Stepwise mutation of a minibinder against 6-carboxy-5,6,7,8-tetrahydropterin synthase

The target was 6-carboxy-5,6,7,8-tetrahydropterin synthase from Actinomycetota.

Target sequence: MKLTITASIHARWGHRVDNLIHTHAWTVEATLEGPLDSKKVYPADDLEKILTDAVEPWSGHYLTKKDVGIWKGYKPLIWTKEPTVEEITRNLWNHLSKKVPTLIGVSLIESSEFDRCRKVSLTKK

Starting binder sequence: RSETIAKDFEVKGKPVLLEFEGVDDEELDAFKRARTPEEAARALIEAARNQPAARRLSPESVEQARRVLEALR

Predicted structure:
Amino acid sequence: MKLTITASIHARWGHRVDNLIHTHAWTVEATLEGPLDSKKVYPADDLEKILTDAVEPWSGHYLTKKDVGIWKGYKPLIWTKEPTVEEITRNLWNHLSKKVPTLIGVSLIESSEFDRCRKVSLTKK
Amino acid sequence: RSETIAKDFEVKGKPVLLEFEGVDDEELDAFKRARTPEEAARALIEAARNQPAARRLSPESVEQARRVLEALR
């Protein structure tokens, strides 16, 4: 048996997939694991700041393979891969797993139009 | 509640950005499904005709759609 702890933050950025651009309110979740007898799971106390710092460069931008100009005040931020929700989740995992040795999961929740949400999760096996 | 999205196209060798602001799933979906600038522009104009005044697409978005159709004549 292991202890797990999940923290989440909210952030806003845009993305362009194919030729469609939109912005979302996103929820970023990260899950850490530690021994059952842990008093704290390292680095849980810093996890919200770590998540906030990871996505801060995307604030005010739309992630995109192609610069199609400023849209609603959002500037293009060029990616080499198509910034699908799956690809953004993989990007977060790769970045966070280098900084957080106890990380076992990252999830990205995309608020869809009309109050529906889509969640993509990447978990360690 | 409403979503603002955009699609980019090339029209006569020039980049064009069409913006859609919608509160109805059907109209939003029609714009998203559009594969050509003509289809997207027509979907946008049709949506503008069907929307109540209080939730109208911006005049700038509609005018851009009209310019696309004129360029393709």
């Amino acid at each position: 048996m292991k202890l797990t702890i999940t923290a989440s933050i909210h952030a806003r950025w845009g993305h362009r997939v194919d030729n469609l651009i939109h912005t979302h309110a996103w929820t970023v979740e990260a899950t850490l694991e530690g021994p059952l007898d842990s008093k704290k799971v390292y680095p849980a106390d810093d996890l919200e700041k770590i998540l906030t710092d990871a996505v801060e460069p995307w604030s005010g931008h739309y992630l995109t393979k192609k610069d199609v100009g400023i849209w609603k005040g959002y500037k293009p931020l060029i990616w080499t891969k198509e910034p699908t929700v799956e690809e953004i989740t993989r990007n977060l995992w790769n970045h966070l797993s280098k900084k957080v040795p106890t990380l076992i999961g990252v999830s990205l929740i995309e608020s869809s139009e009309f109050d529906r949400c889509r969640k993509v999760s990447l978990t360690k096996k | 509640r409403s979503e603002t999205i955009a699609k980019d196209f090339e029209v006569k060798g020039k980049p064009v950005l069409l913006e859609f602001e919608g509160v109805d799933d059907e109209e939003l979906d029609a714009f998203k499904r559009a594969r050509t600038p003509e289809e997207a522009a027509r979907a946008l104009i049709e949506a503008a005709r069907n929307q109540p005044a209080a939730r109208r697409l911006s005049p700038e978005s509609v005018e851009q759609a009209r310019r696309v159709l004129e360029a393709l004549r």

All structures and binding effects described here were predicted by computation, and none was measured experimentally.

Step 1. The binder mutations Asp24Glu and Asp25Ile improved predicted binding. In the first helix, Asp25 had rested against target Phe114, and Ile25 kept that contact while also reaching target Arg116. Loop position 24 only grazed Phe114 before and after. A nonpolar side chain probably suited the aromatic ring better than a carboxylate did, although neither mutation was tested alone. The double mutant became the parent, the design on which further mutations were made.

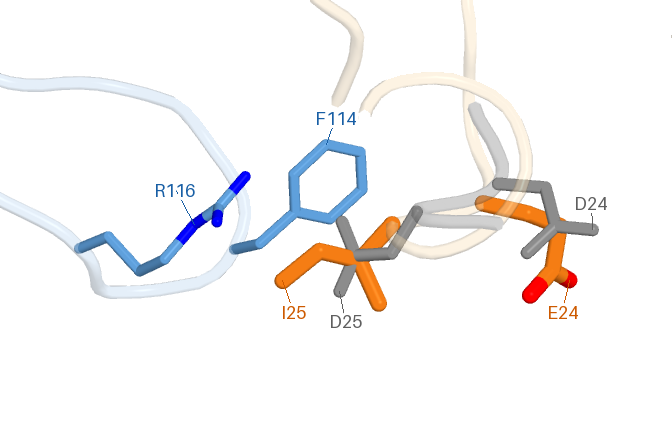
Asp25Ile and Asp24Glu beside target Phe114 and Arg116, with old side chains in gray, new ones in orange and target residues in blue. Here and below, any dashes link polar atoms that lie close in one sampled model; the discussion ignores those that don't recur across predictions.

Step 2. Glu19Tyr with Lys32Trp was far inferior to the parent by the score. In the binder's second strand, Tyr19 lay against target Trp71 and Lys72 but lacked the glutamate's salt bridge to Lys72. In the first helix, Trp32 kept the lysine's contact with target Leu20 and added His22. New contacts formed elsewhere, including a backbone hydrogen bond to target Thr23, but binder Ile25 left target Phe114 and Arg116. The large rings may have shifted the helix, and both were discarded.

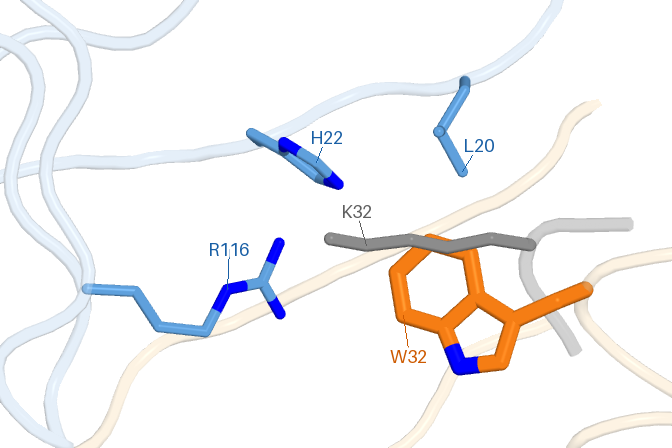
Lys32Trp with target Leu20, His22 and Arg116.

Step 3. Combining Glu3Phe and Ile25Asp reduced predicted binding, so the parent was retained. Position 3, in the binder's first strand, touched target Glu113 with either side chain. Asp25, however, lost the isoleucine's contacts with target Phe114 and Arg116. The salt bridge from binder Asp29 to Arg116 also disappeared, as did the contact of binder Lys32 with target Leu20. This again suggested a preference for a nonpolar residue at position 25, though Phe3 may have contributed.

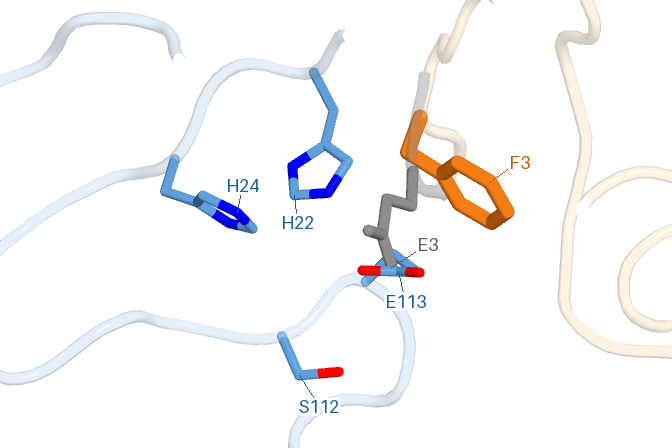
Glu3Phe near target His22, His24, Ser112 and Glu113.

Step 4. Asp8Thr alone was expected to reduce affinity greatly. From the binder's first strand, Asp8 had formed a salt bridge with target Arg16, hydrogen bonded to Asn19, and nestled against Asn19 and Val68. Threonine preserved the backbone pairing with Asn19 and the Val68 contact, but gave up the other Asn19 interactions and offered Arg16 only a hydrogen bond. Both the charge and the shape of aspartate appeared to matter, and Asp8 stayed.

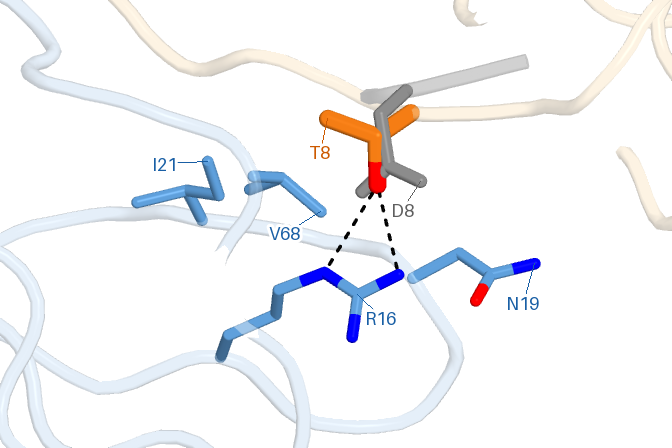
Asp8Thr among target Arg16, Asn19, Ile21 and Val68.

Step 5. With Phe9Ala and Lys32Tyr, predicted binding fell sharply. Phe9, in the binder's first strand, had only brushed target Asn19, and alanine made no lasting contact. Tyr32 still met target Leu20 and removed a positive charge near target Arg116, yet binder Asp29 lost its salt bridge to that arginine, and binder Thr4 left target Trp71. These losses, or a role for Phe9 in the binder's own fold, may have outweighed any relief of repulsion. Neither mutation was kept.

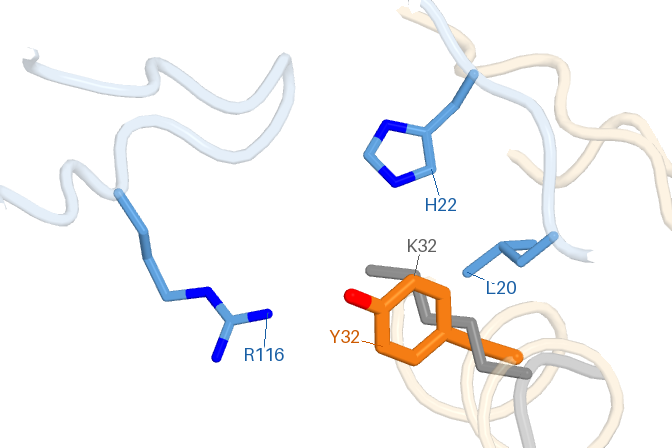
Lys32Tyr beside target Leu20, His22 and Arg116.

Step 6. The triple mutant Lys7Ser, Gly22Phe and Asp29Met was far inferior by the score and was set aside. In the parent, Lys7 of the first strand lay along target Asn19 and Leu20, Gly22 of the second skimmed Phe114, and Asp29 of the first helix paired with Arg116. The variant could not be placed reliably on the target, so its contacts were unknown and no single mutation could be blamed.

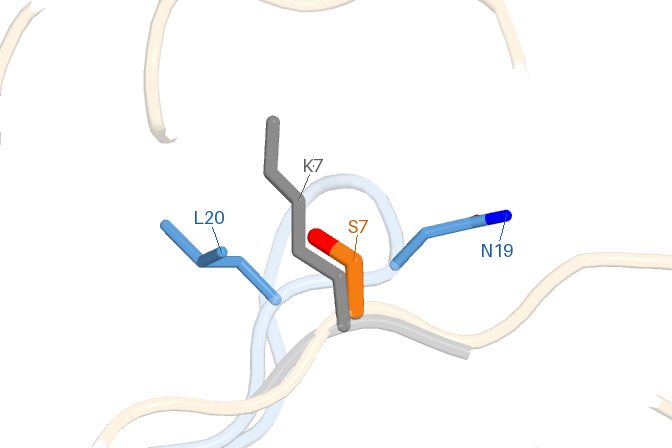
Lys7Ser with target Asn19 and Leu20.

Step 7. Ala6Glu greatly reduced predicted binding and was rejected. Ala6, in the binder's first strand, had joined target Ile21 through a backbone hydrogen bond while sitting against target Trp71. No dependable bound structure emerged for the mutant. A longer, charged side chain plausibly fitted poorly where the strand ran so close to these nonpolar residues.

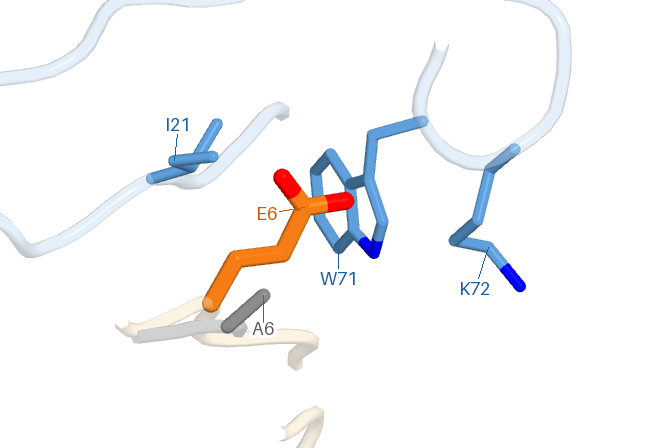
Ala6Glu superimposed on the parent's pose, with target Ile21, Trp71 and Lys72.

Step 8. Asp8Glu was expected to weaken affinity severely, and the parent stood. The mutation kept the negative charge and added just one methylene group, yet the binder's position on the target became uncertain. Together with Asp8Thr, this implied that the site around target Arg16 and Asn19 favored a carboxylate at the particular reach of aspartate.

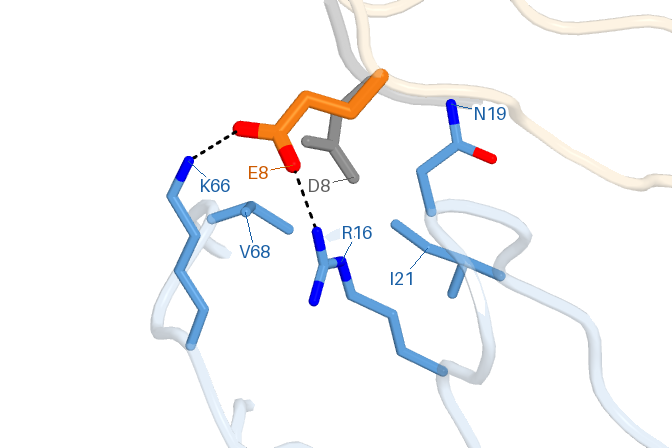
Asp8Glu among target Arg16, Asn19, Ile21, Lys66 and Val68.

Step 9. Introducing Asp8Glu, Glu19Gln and Ile25Asp together left predicted binding much reduced, with no trustworthy model of the complex. The original side chains had engaged target Arg16, Lys72 and Phe114, respectively. Because Asp8Glu had caused a large loss by itself, the result said little about its companions. The combination was dropped.

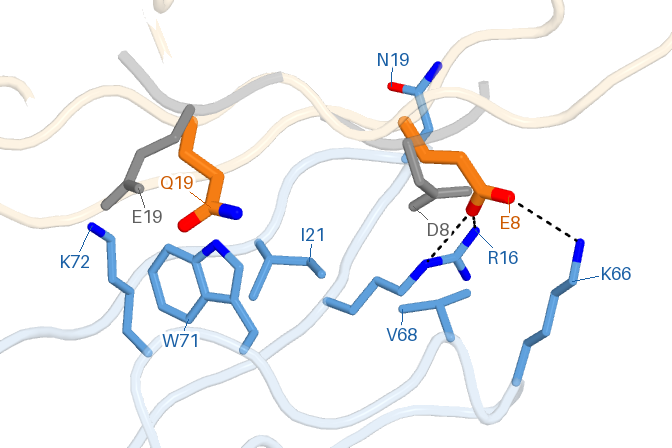
Asp8Glu and Glu19Gln with target residues including Arg16, Asn19, Trp71 and Lys72.

Step 10. Ile5Gln was inferior to the parent by the score and was not adopted. Ile5, in the binder's first strand, had covered target Leu20 and His22. Glutamine retained only His22, and binder Leu17 also lost contact with target Trp71. A polar amide was probably a poorer partner for the target's leucine than a hydrocarbon side chain.

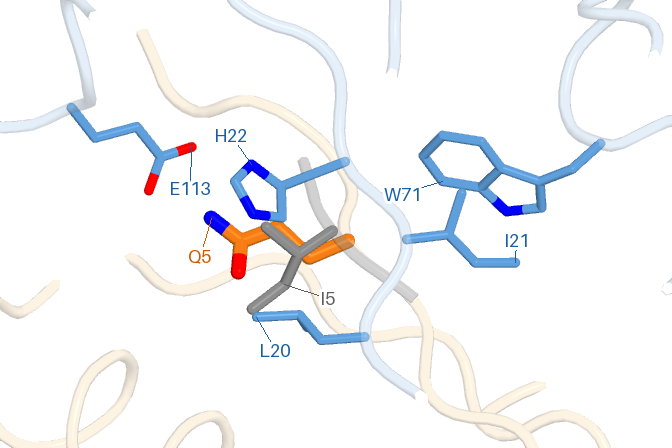
Ile5Gln near target Leu20, Ile21, His22, Trp71 and Glu113.

Step 11. Glu3Ala, Leu17Phe and Glu24Leu together caused a large drop in predicted binding. Ala3 only grazed target Thr23 and Glu113, whereas glutamate had pressed against Glu113, and position 24 remained at the fringe of target Phe114. In the second strand, Phe17 kept the leucine's contact with target Trp71 and added Ile21 and Val68. The contacts did not explain so large a loss, and the parent was kept.

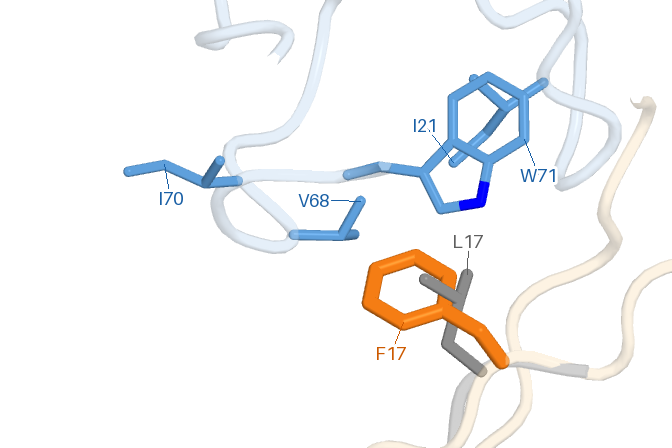
Leu17Phe beside target Ile21, Val68, Ile70 and Trp71.

Step 12. A variant carrying Ile5Phe, Gly22Ile and Leu28Ile was far inferior by the score and was discarded. In the parent, Ile5 met target Leu20 and His22, while Leu28 of the first helix lay against target Phe114, which Gly22 scarcely reached. Added bulk at positions 5 and 22 might have caused crowding, but no reliable bound structure was available to check this.

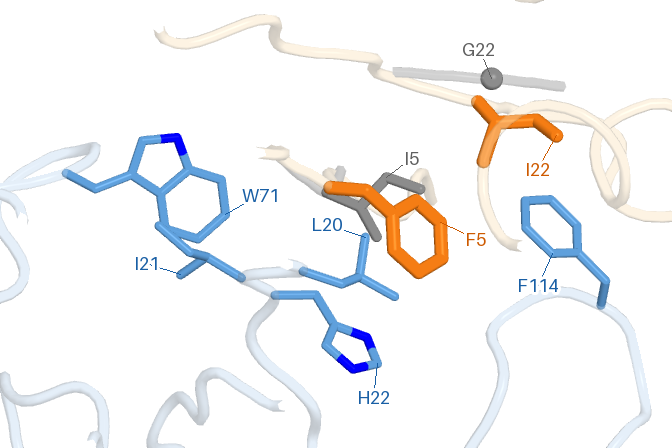
Ile5Phe and Gly22Ile with target Leu20, Ile21, His22, Trp71 and Phe114.

Step 13. Ala6Lys with Phe9His was expected to reduce affinity greatly, and neither was carried forward. The binding mode became uncertain, leaving no clear counterpart to the contacts of Ala6 with target Ile21 and Trp71, or of Phe9 with Asn19. Long side chains of either charge had now fared badly at position 6, consistent with limited room, although His9 may have shared responsibility here.

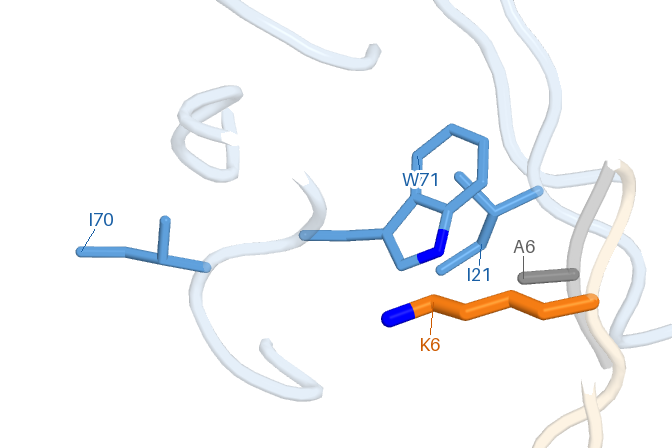
Ala6Lys near target Ile21, Ile70 and Trp71.

Step 14. Leu28Val improved predicted binding, and this variant became the parent. The smaller side chain maintained the first helix's contact with target Phe114, while binder Glu19 gained a contact with target Trp71. Valine may have allowed the binder to settle a little differently on the target. The gain belonged to this single mutation, although the contacts only hinted at its cause.

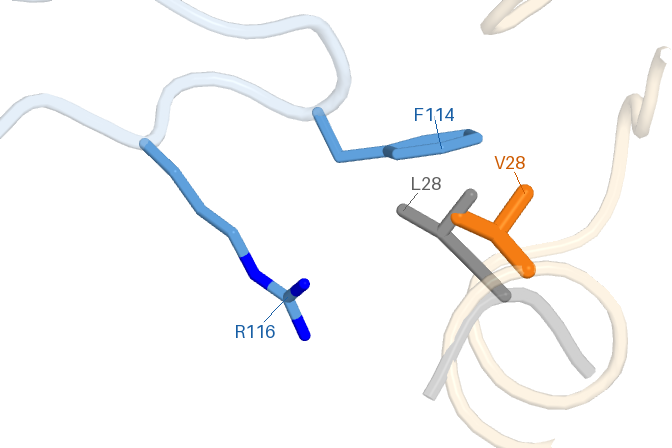
Leu28Val beside target Phe114 and Arg116.

Step 15. After Glu24Lys and Asp29Trp, predicted binding was essentially unchanged, so the parent remained. Position 24 stayed marginal to target Phe114 despite the reversed charge. Trp29 made no stable contact in place of the aspartate's salt bridge to target Arg116, and binder Val28 lost Phe114. Binder Glu3 formed its own salt bridge with Arg116, which may have compensated.

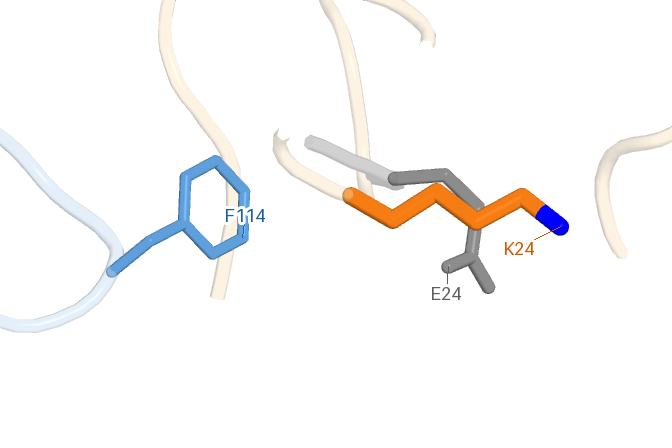
Glu24Lys with target Phe114.

Step 16. Ile5Val was about equal to the parent by the score and was not retained. Valine, one carbon smaller, still touched both target Leu20 and His22. Compared with the loss on introducing glutamine, this suggested that nonpolar character mattered more at binder position 5 than a small change in size.

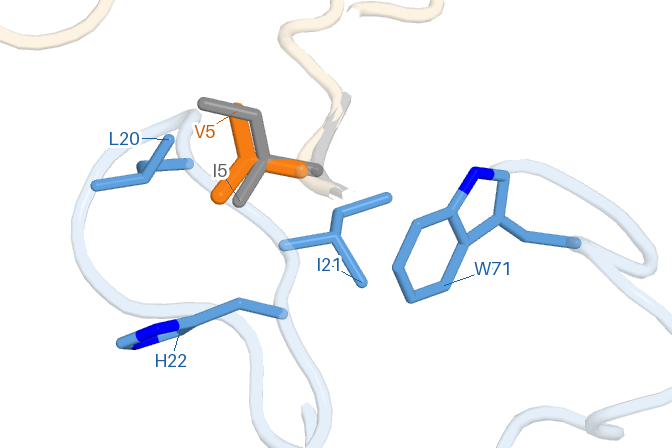
Ile5Val among target Leu20, Ile21, His22 and Trp71.

Step 17. The combination of Thr4Ser, Ile5Met and Glu19Gln was expected to enhance affinity and became the new parent. Each of these strand positions kept its target partners: Trp71 and Lys72 for Ser4, Leu20 and His22 for Met5, and Trp71 for Gln19. Elsewhere, binder Arg1 reached target Phe114 and binder Glu21 formed a salt bridge with target Lys72, while binder Lys32 left target Leu20. The benefit may have come from this rearrangement and could not be assigned to one mutation.

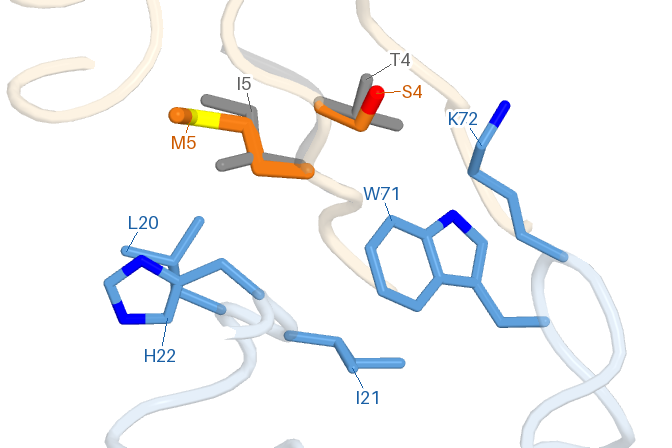
Ile5Met and Thr4Ser with target Leu20, Ile21, His22, Trp71 and Lys72.

Step 18. Ile25Val made little difference to predicted binding, and isoleucine stayed. Valine held on to target Phe114 but no longer reached Arg116. Meanwhile, binder Arg1 gained a hydrogen bond to the backbone of target Glu113, and binder Ser4 gained one to target Lys72. These may have offset the loss, or Phe114 may simply have been the more important partner.

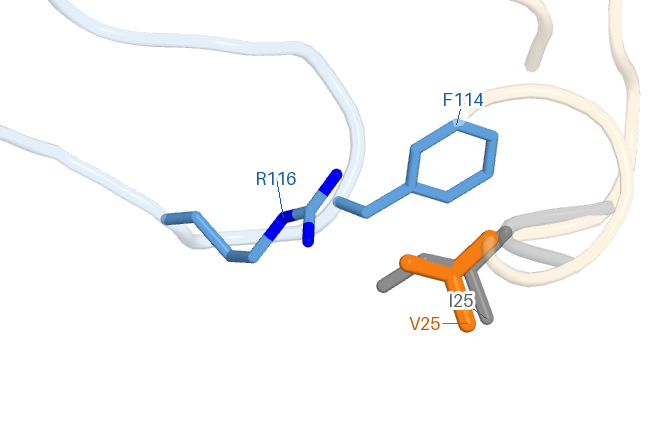
Ile25Val beside target Phe114 and Arg116.

Step 19. Ser4Val, Phe9Thr and Glu24Val gave a variant far inferior by the score, which was rejected. Ser4 had lain against target Trp71 and Lys72, whereas Phe9 and Glu24 had only glancing contacts with target Asn19 and Phe114, respectively. The mutant complex was too uncertain to reveal a cause. Every replacement of Phe9 had accompanied a large loss, suggesting a structural role, but none was made alone.

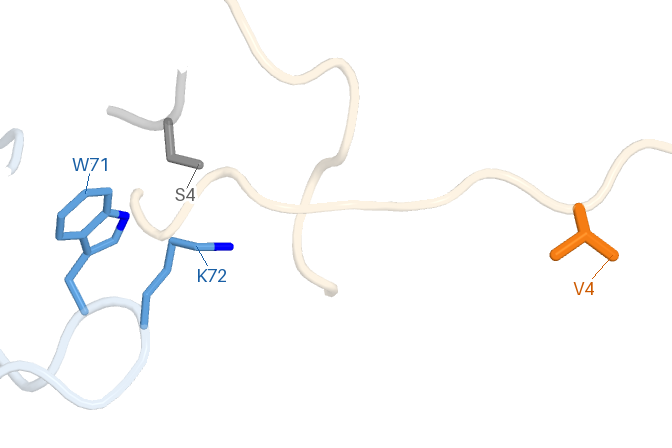
Ser4Val superimposed on the parent's pose, with target Trp71 and Lys72.

The best design was the parent established in step 17, carrying Thr4Ser, Ile5Met, Glu19Gln, Asp24Glu, Asp25Ile and Leu28Val. Its predicted binding was greatly improved over the start, and its interface was modelled with confidence.

Final binder sequence: RSESMAKDFEVKGKPVLLQFEGVEIEEVDAFKRARTPEEAARALIEAARNQPAARRLSPESVEQARRVLEALR

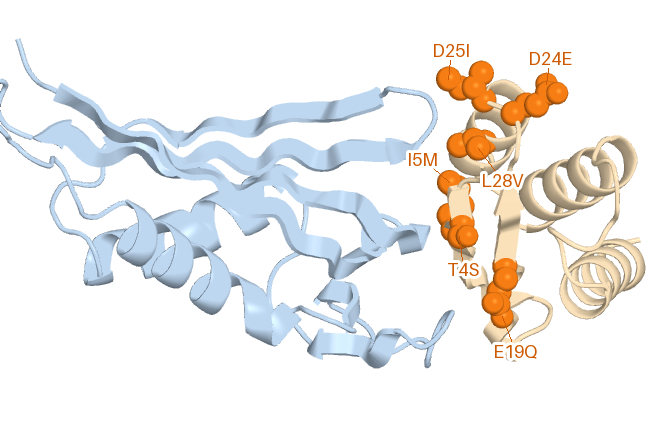
The final complex, with the target in pale blue, the binder in pale orange and side chains that differ from the start as orange spheres.

The predictions favored a binder whose first strand paired with the target backbone, through Ala6 to target Ile21 and Asp8 to target Asn19. Alanine was preferred to long, charged residues at position 6, and aspartate, bridging to target Arg16, to threonine or glutamate at position 8. Position 5 suited a medium-sized nonpolar residue, such as isoleucine, valine or methionine, against target Leu20 and His22. Binder Ser4, Leu17 and Gln19 gathered around target Trp71, with binder Glu21 pairing with target Lys72.

On the first helix, the predictions favored aliphatic side chains against target Phe114: isoleucine or valine rather than aspartate at position 25, and valine over leucine at position 28. The salt bridge from binder Asp29 appeared replaceable, and position 24 tolerated either charge. The clearest changes to avoid were replacing Asp8, lengthening and charging the side chain at position 6, and making position 5 polar. Replacing Phe9 or placing aromatic rings at binder positions 5, 17, 19 or 32 was also disfavored, though that evidence came only from combined mutations.